An arginine on a helix of the target stood against the CDR2 loop of the starting nanobody, with a leucine, a tyrosine and a phenylalanine further along the same helical face. The target was a protein from Percomorphaceae fishes containing a family 2 G-protein coupled receptor domain. All structures, and all gains, losses and ties in binding, were computed rather than measured.

Target sequence: MSCNASNPEVQQKNREIVRRKILDNQYKCFEKINRDPPYNKSGLYCSRNWDGWLCWEDTPAGTYTFQNCPNYFDDFDPTEKATKYCGEDGQWFRHPDTNRTWSNYTLCNENTKAKLKVIYEISLF

Starting nanobody: QVQLQESGGGLVQPGGSLRLSCAASGSTISNHEVGWYRQVPGKERELVATIDSEGDPLFADSARGRFTISRGNAKNTVYLQMNNLKPEDTAVYYCWSVDNEDQTGPTWGQGTQVTVSS

In silico complex, binder last:
């Protein structure tokens, strides 16, 4: 059994590893945003952006867009989908509680939580 | 929109020190992630250091132990203290910031030249 997971120095290094992954993806996103050609379709759309974890492409108004969940956290399932809604007005969805643009990551750890709960229940027998 | 202005670059001998400043105007950057990239001609920009809105720094391996990064929020400025400079630190240093809350694209400064040479 390793004691390293509870060690403050190990916890700090793990946070730095995650933060490096996010910064790498942020940089790649902004490079892609700058390199990709202008939106070439008619009609309203939401502009490509970085939401803090994932890079989102130009998206037609009134549509959802999807991509795999990021691999930043141990409890995220990268085969699940994060989603983002582009409103009919060409503005990314804003969460009503914060009035800030919001992407839906709620499915990313839903299966991991359920899986861990089932494993725990089984181990009691 | 925030505008960034770097200062503090220059010519320094190996082993010397410089302090770079990234002064922001147009908007506050106290809640931004702010950092420094550097670029040698013909190469891509590379991360040097960042500081998040909570004041937690992150350093590239080449900078760890030699550089420190800090906020002067009263002056709307971020500083990079560079110690024990080496010839391979010669580059143009760019400040950048990202608004964690609005998630608009990064703002880059114009860059400041750092030259480490005897």
């Amino acid at each position: 059994m390793s004691c390293n997971a509870s060690n403050p120095e190990v916890q700090q290094k793990n946070r730095e590893i995650v933060r490096r992954k996010i910064l790498d993806n942020q940089y790649k996103c902004f490079e892609k945003i700058n390199r990709d050609p202008p939106y070439n379709k008619s009609g309203l759309y939401c502009s490509r952006n970085w939401d803090g974890w994932l890079c989102w492409e130009d998206t037609p108004a009134g549509t959802y867009t999807f991509q795999n969940c990021p691999n930043y956290f141990d409890d995220f399932d990268p085969t699940e989908k994060a989603t983002k809604y582009c409103g009919e007005d060409g503005q990314w969805f804003r969460h009503p509680d914060t009035n800030r643009t919001w992407s839906n990551y709620t499915l990313c750890n839903e299966n991991t939580k359920a899986k861990l709960k089932v494993i725990y229940e089984i181990s009691l027998f | 929109q925030v505008q960034l202005q770097e200062s503090g670059g220059g010519l320094v001998q190996p082993g010397g020190s410089l302090r770079l400043s990234c002064a922001a105007s147009g908007s506050t950057i106290s809640n931004h992630e702010v950092g420094w990239y550097r670029q040698v001609p013909g190469k891509e920009r590379e991360l040097v250091a960042t500081i998040d809105s909570e004041g937690d720094p992150l350093f590239a391996d080449s900078a760890r132990g030699r550089f420190t990064i800090s906020r002067g929020n009263a002056k709307n400025t971020v500083y990079l203290q560079m110690n024990n400079l080496k010839p391979e630190d010669t580059a143009v240093y760019y400040c950048w910031s990202v608004d964690n809350e609005d998630q608009t694209g990064p703002t880059w400064g114009q860059g400041t030249q750092v030259t480490v040479s005897s």

Numbering is sequential along each chain, with no antibody scheme. That arginine was the target's R19, paired with the binder's E33 and D52. Each trial changed the binder and was compared with the baseline, the best design up to then.

With L58H/P106V, in trial 1, binding was predicted to weaken greatly. L58 in CDR2 had rested against the target's E16, R19 and R20, and P106 in CDR3 against its F30. The variant could not be placed reliably. Both ends of the helical face may have lost nonpolar contact, but neither change could be blamed alone.

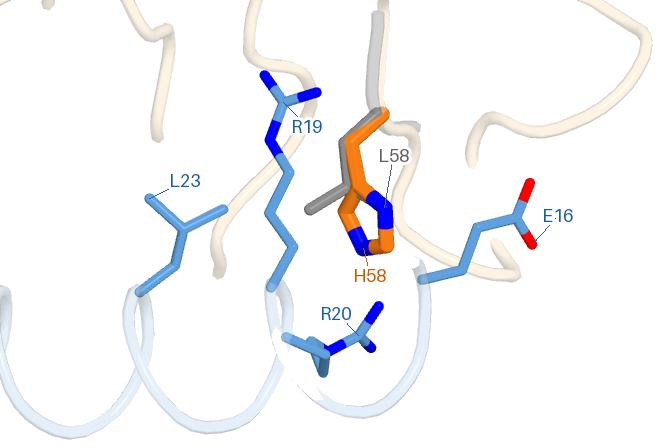
L58H near the target's E16, R19, R20 and L23, with the old side chain gray, the new one orange and target residues blue. Here and below, any dashes link polar atoms that lie close in one sampled model; some don't hold up in repeat predictions, and the text doesn't count them.

In trial 2, E33I/V98T within the binding region was predicted to strongly disfavor binding. Isoleucine in CDR1 removed the acid that paired with the target's R19, while threonine in CDR3 put a hydroxyl where valine had met the target's F30. Either mismatch could have mattered, and no dependable pose emerged.

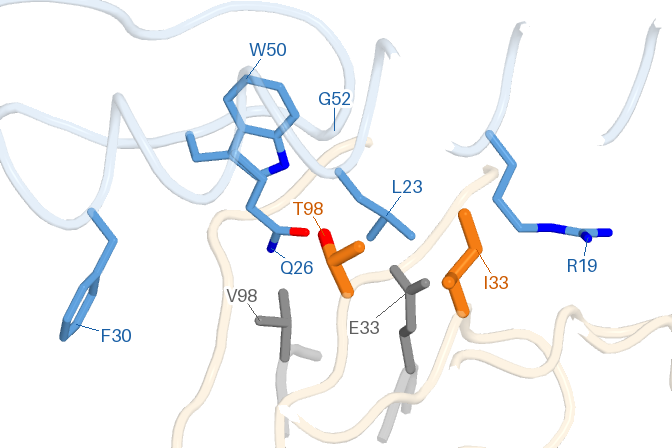
E33I/V98T with target residues including R19, L23, Q26 and F30.

For D52Y, trial 3, the predicted outcome was a loss of affinity. D52 in CDR2 had lain against the target's R19 and formed a salt bridge with it. The new pose was uncertain, but a bulky neutral ring was presumably a poor substitute for a compact carboxylate beside arginine.

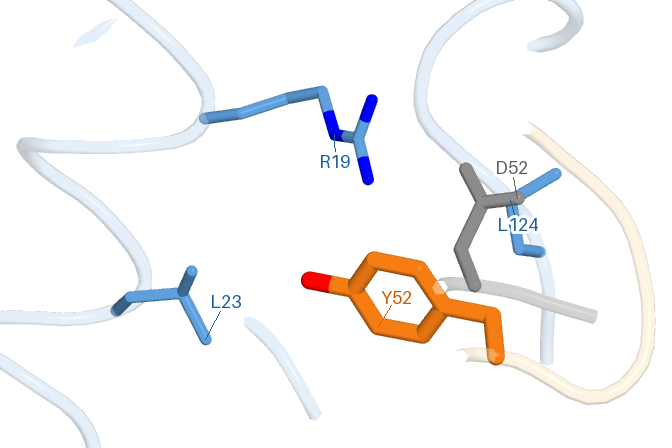
D52Y with the target's R19, L23 and L124.

With Q103K, in trial 4, modelled binding weakened. This CDR3 glutamine had only grazed the target's N49, W50 and G52, and lysine just brushed F30 and W50. Such faint contacts explained little, though added positive charge may have been unwelcome in an arginine-rich site.

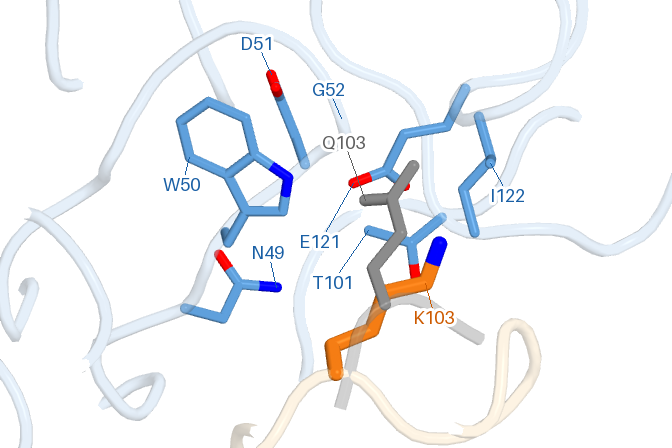
Q103K with target residues including N49, W50, D51 and G52.

In trial 5, L58Y was predicted to favor binding. Leucine had covered the target's E16, R19 and R20, whereas tyrosine lay across R19, R20 and L23. A broad ring can cover both arginine stems and a leucine. That apparently outweighed the loss of backbone hydrogen bonds from the binder's P57 and F59, and of its W96 packing against the target's L23. L58Y entered the baseline.

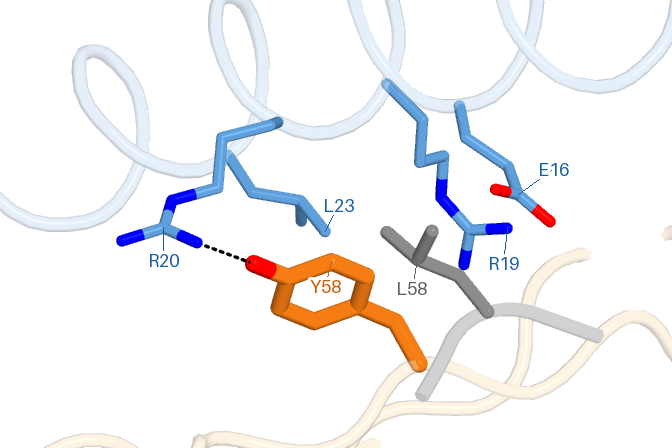
L58Y with the target's E16, R19, R20 and L23.

For T104P, trial 6, the prediction was essentially unchanged affinity. Threonine in CDR3 had made no lasting contact, and proline only skimmed the target's F30, I33, R48 and N49. The binder's D102 gained a hydrogen bond to the target's N49 and contact with D51, while the binder's T50 slipped off the target's L23. The effects may have cancelled, and the change was not kept.

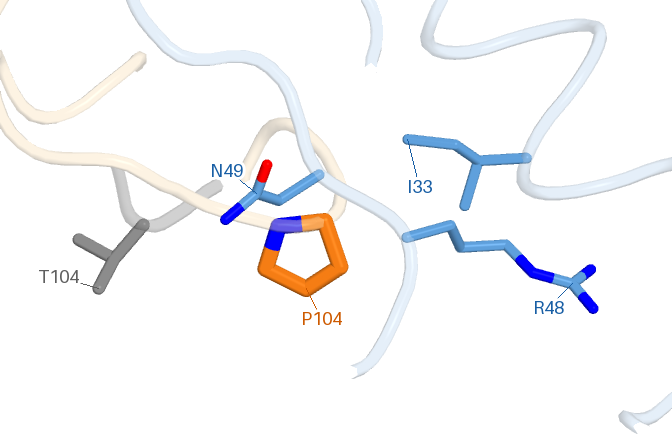
T104P with the target's I33, R48 and N49, the old binder laid onto the new pose.

With D102E/T104P, in trial 7, computed binding improved. D102 had no stable partner in the baseline. The longer glutamate hydrogen-bonded to the target's N49 and T101 and formed a salt bridge with K84, despite nearing the like-charged D51. The binder's N100 also gained a backbone hydrogen bond to the target's R100. Since T104P alone had been neutral, glutamate's extra reach probably supplied the gain, perhaps helped by proline stiffening the loop. Both changes were carried forward.

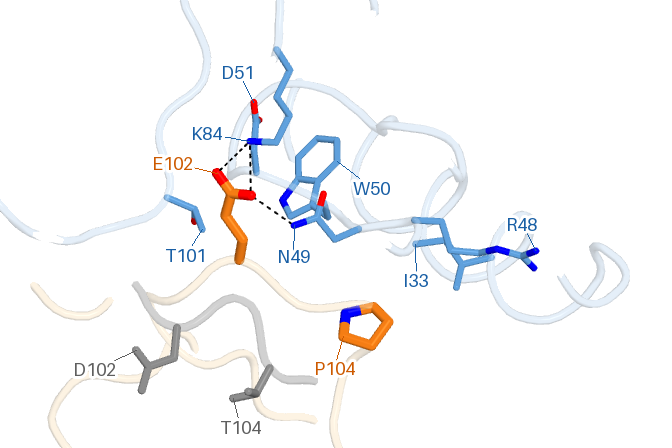
D102E/T104P with target residues including N49, D51, K84 and T101, the old binder laid onto the new pose.

In trial 8, E102D/P104H was expected to disfavor binding. Histidine engaged the target more than proline had, settling against S47 and N49 and hydrogen-bonding to the R48 backbone. The shortened acid at 102 lost its partners, however, and the binder's N100 let go of the target's R100. This fitted a need for reach at 102, though a cost from replacing proline could not be excluded.

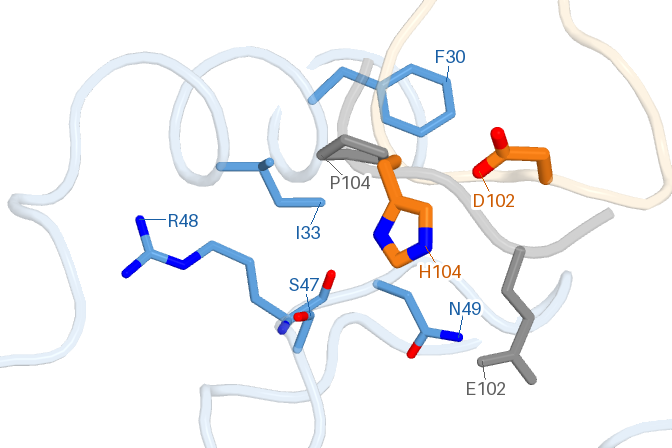
E102D/P104H with target residues including S47, R48 and N49, the old binder laid onto the new pose.

For Y58Q/P104I, trial 9, the predicted outcome was a large loss of affinity. Y58 by then spanned the target's E16, R19, R20 and L23, but glutamine kept only R19 and L23, and I104 found no consistent partner. The binder shifted. Its E102 gained a salt bridge to the target's R94 but lost the hydrogen bond to N49, and its R64 approached the like-charged target R20. Losing the ring, the loop's proline or both could have been responsible.

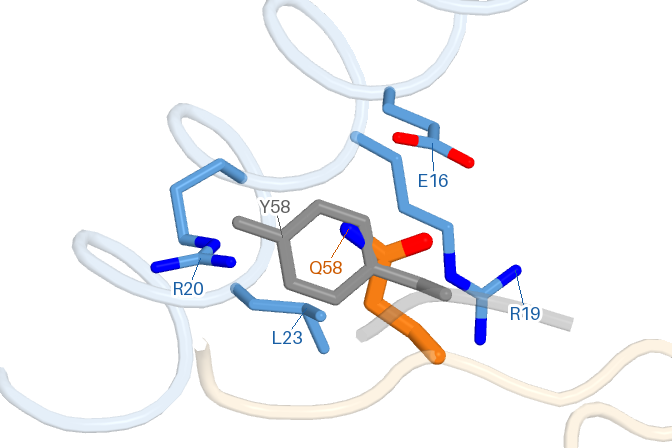
Y58Q with the target's E16, R19, R20 and L23.

With G105T/P106M, in trial 10, binding was predicted to improve. Position 105 still only grazed the target's F30, and methionine lay against that ring as proline had, perhaps moulding to it better. Elsewhere the binder's L47 met the target's R20, P57 regained its backbone bond to R19, and E102 paired with R94. Salt bridges from the binder's E33 to R19 and E101 to R100 disappeared, as did the backbone bond from its N100. Both changes joined the baseline, their contributions unresolved.

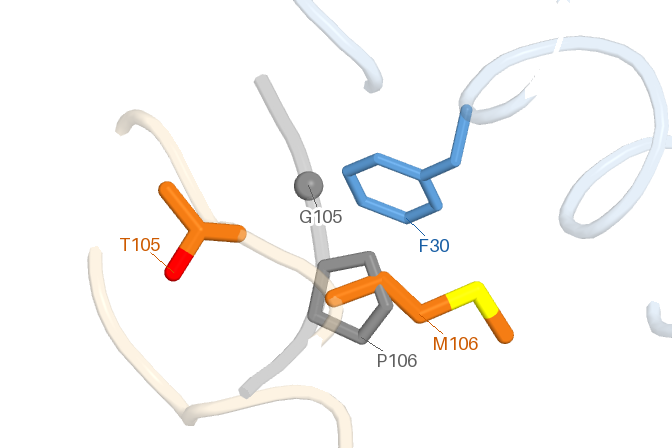
G105T/P106M with the target's F30.

In trial 11, D56L had a neutral predicted influence on binding. This CDR2 position held the target's R19 through a backbone hydrogen bond, which leucine preserved. Its added side-chain contact with R19 brought no evident benefit, and D56 stayed.

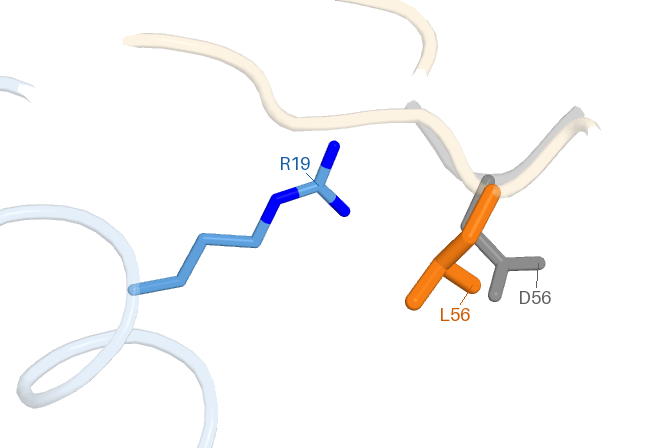
D56L with the target's R19.

For W96Y, trial 12, the computed outcome was a gain of affinity. At the base of CDR3, both rings made only glancing contact with the target's L23 and Q26. The binder's L47 lost contact with the target's R20, and its T50 lost a hydrogen bond to R19. The contacts did not explain the gain, but W96Y became part of the baseline.

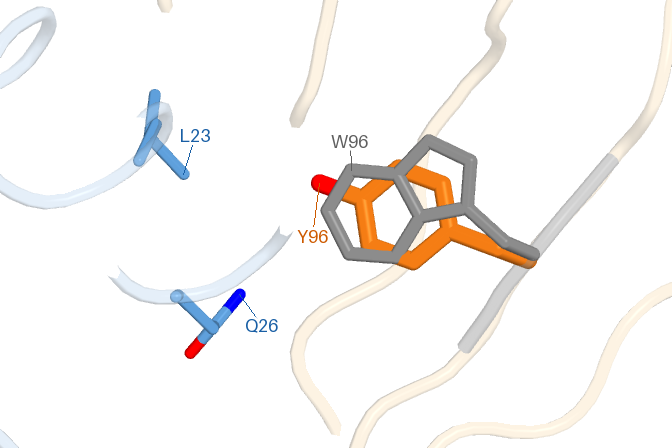
W96Y with the target's L23 and Q26.

With P57D, in trial 13, predicted binding held steady. Proline's backbone hydrogen bond to the target's R19 gave way to a faint contact, and the new acid formed no salt bridge. That bond seemed dispensable, as trial 5 had also suggested. The baseline kept P57.

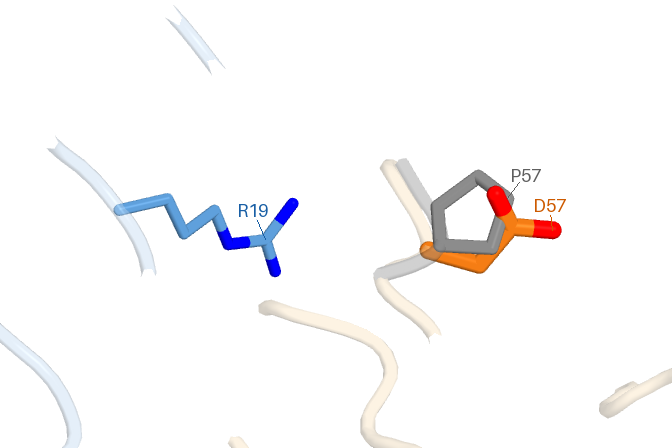
P57D with the target's R19.

In trial 14, D52P/M106D was predicted to disfavor binding heavily. The binder adopted a different pose. P52 met the target's L23 in place of the salt bridge to R19, and D106 left F30 to hover by R100 and T101. A charge pair and a nonpolar contact had gone together, so their separate costs were unknown.

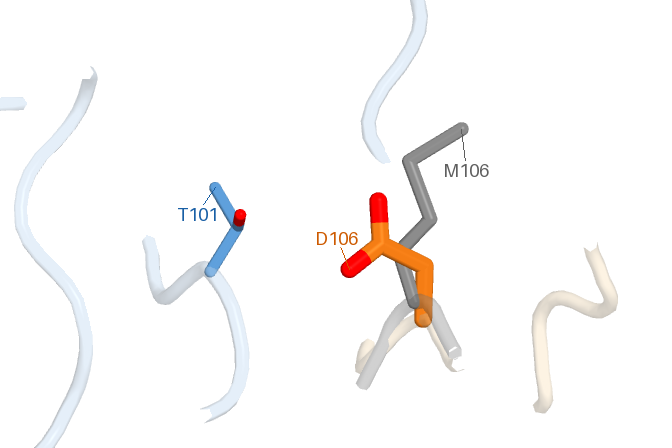
M106D with the target's T101, the old binder laid onto the new pose.

For D56G, trial 15, no real change in affinity was predicted. Glycine kept the backbone hydrogen bond to the target's R19. Aspartate, leucine and glycine had fared alike, suggesting that the side chain here mattered little. D56 remained.

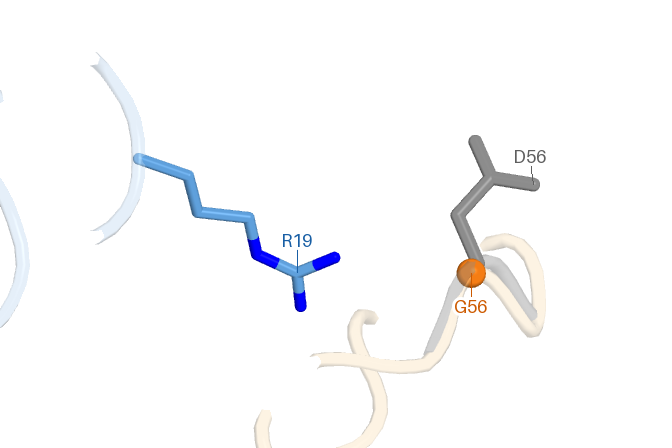
D56G with the target's R19.

With P104L/M106L, in trial 16, modelled binding weakened. In this baseline P104 nestled against the target's F30 and W50, while leucine there reached only W50. L106 still met F30, but the binder's E102 no longer lay against the target's R100. Nonpolar character was evidently not enough, and proline's shape, methionine's flexibility or both may have mattered.

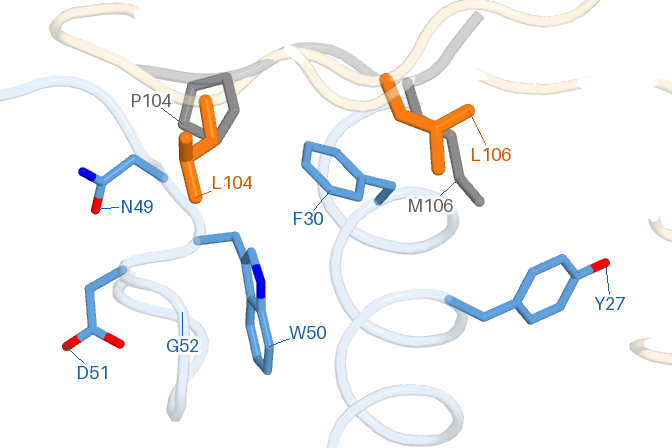
P104L/M106L with target residues including Y27, F30, N49 and W50.

The best design was therefore that of trial 12, carrying L58Y/W96Y/D102E/T104P/G105T/P106M. It had a confidently modelled interface and was predicted to bind far better than the start.

Final nanobody: QVQLQESGGGLVQPGGSLRLSCAASGSTISNHEVGWYRQVPGKERELVATIDSEGDPYFADSARGRFTISRGNAKNTVYLQMNNLKPEDTAVYYCYSVDNEEQPTMTWGQGTQVTVSS

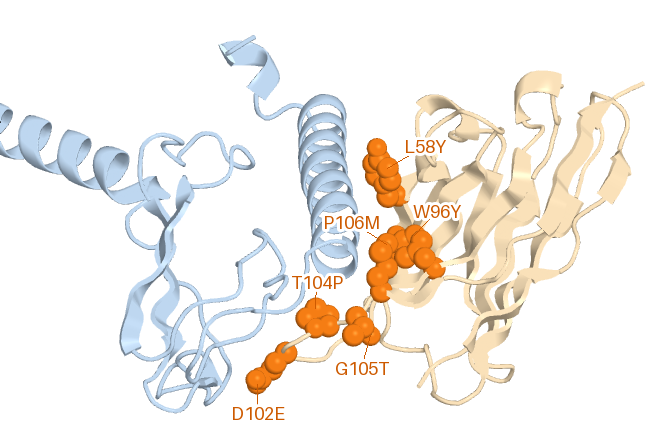
The whole final complex, with the target pale blue, the binder pale orange and side chains that differ from the start as orange spheres.

At the charged end of the target helix, the predictions favored an aspartate at binder position 52 to pair with R19, and a tyrosine at 58 spread over E16, R19, R20 and L23. Positions 56 and 57 worked through their backbones and tolerated the substitutions tried. The binder's R64 paired with the target's E16, its L47 and T50 covered L23, and its Y37 and W108 met Y27, although none of these binder positions was varied.

Around the target's F30, the favored design placed nonpolar V98, P104 and M106, with the proline also against W50. Those positions were informative mostly through paired changes, so the individual preferences remained tentative. The predictions also favored tyrosine over tryptophan at 96, for unclear reasons, and a glutamate at 102 long enough to reach basic target residues, R94 and R100 in the final model.

They argued against tyrosine at 52 and lysine at 103. With less certainty, they disfavored smaller polar residues at 58, shortening the acid at 102, and putting polar or charged side chains against the target's F30.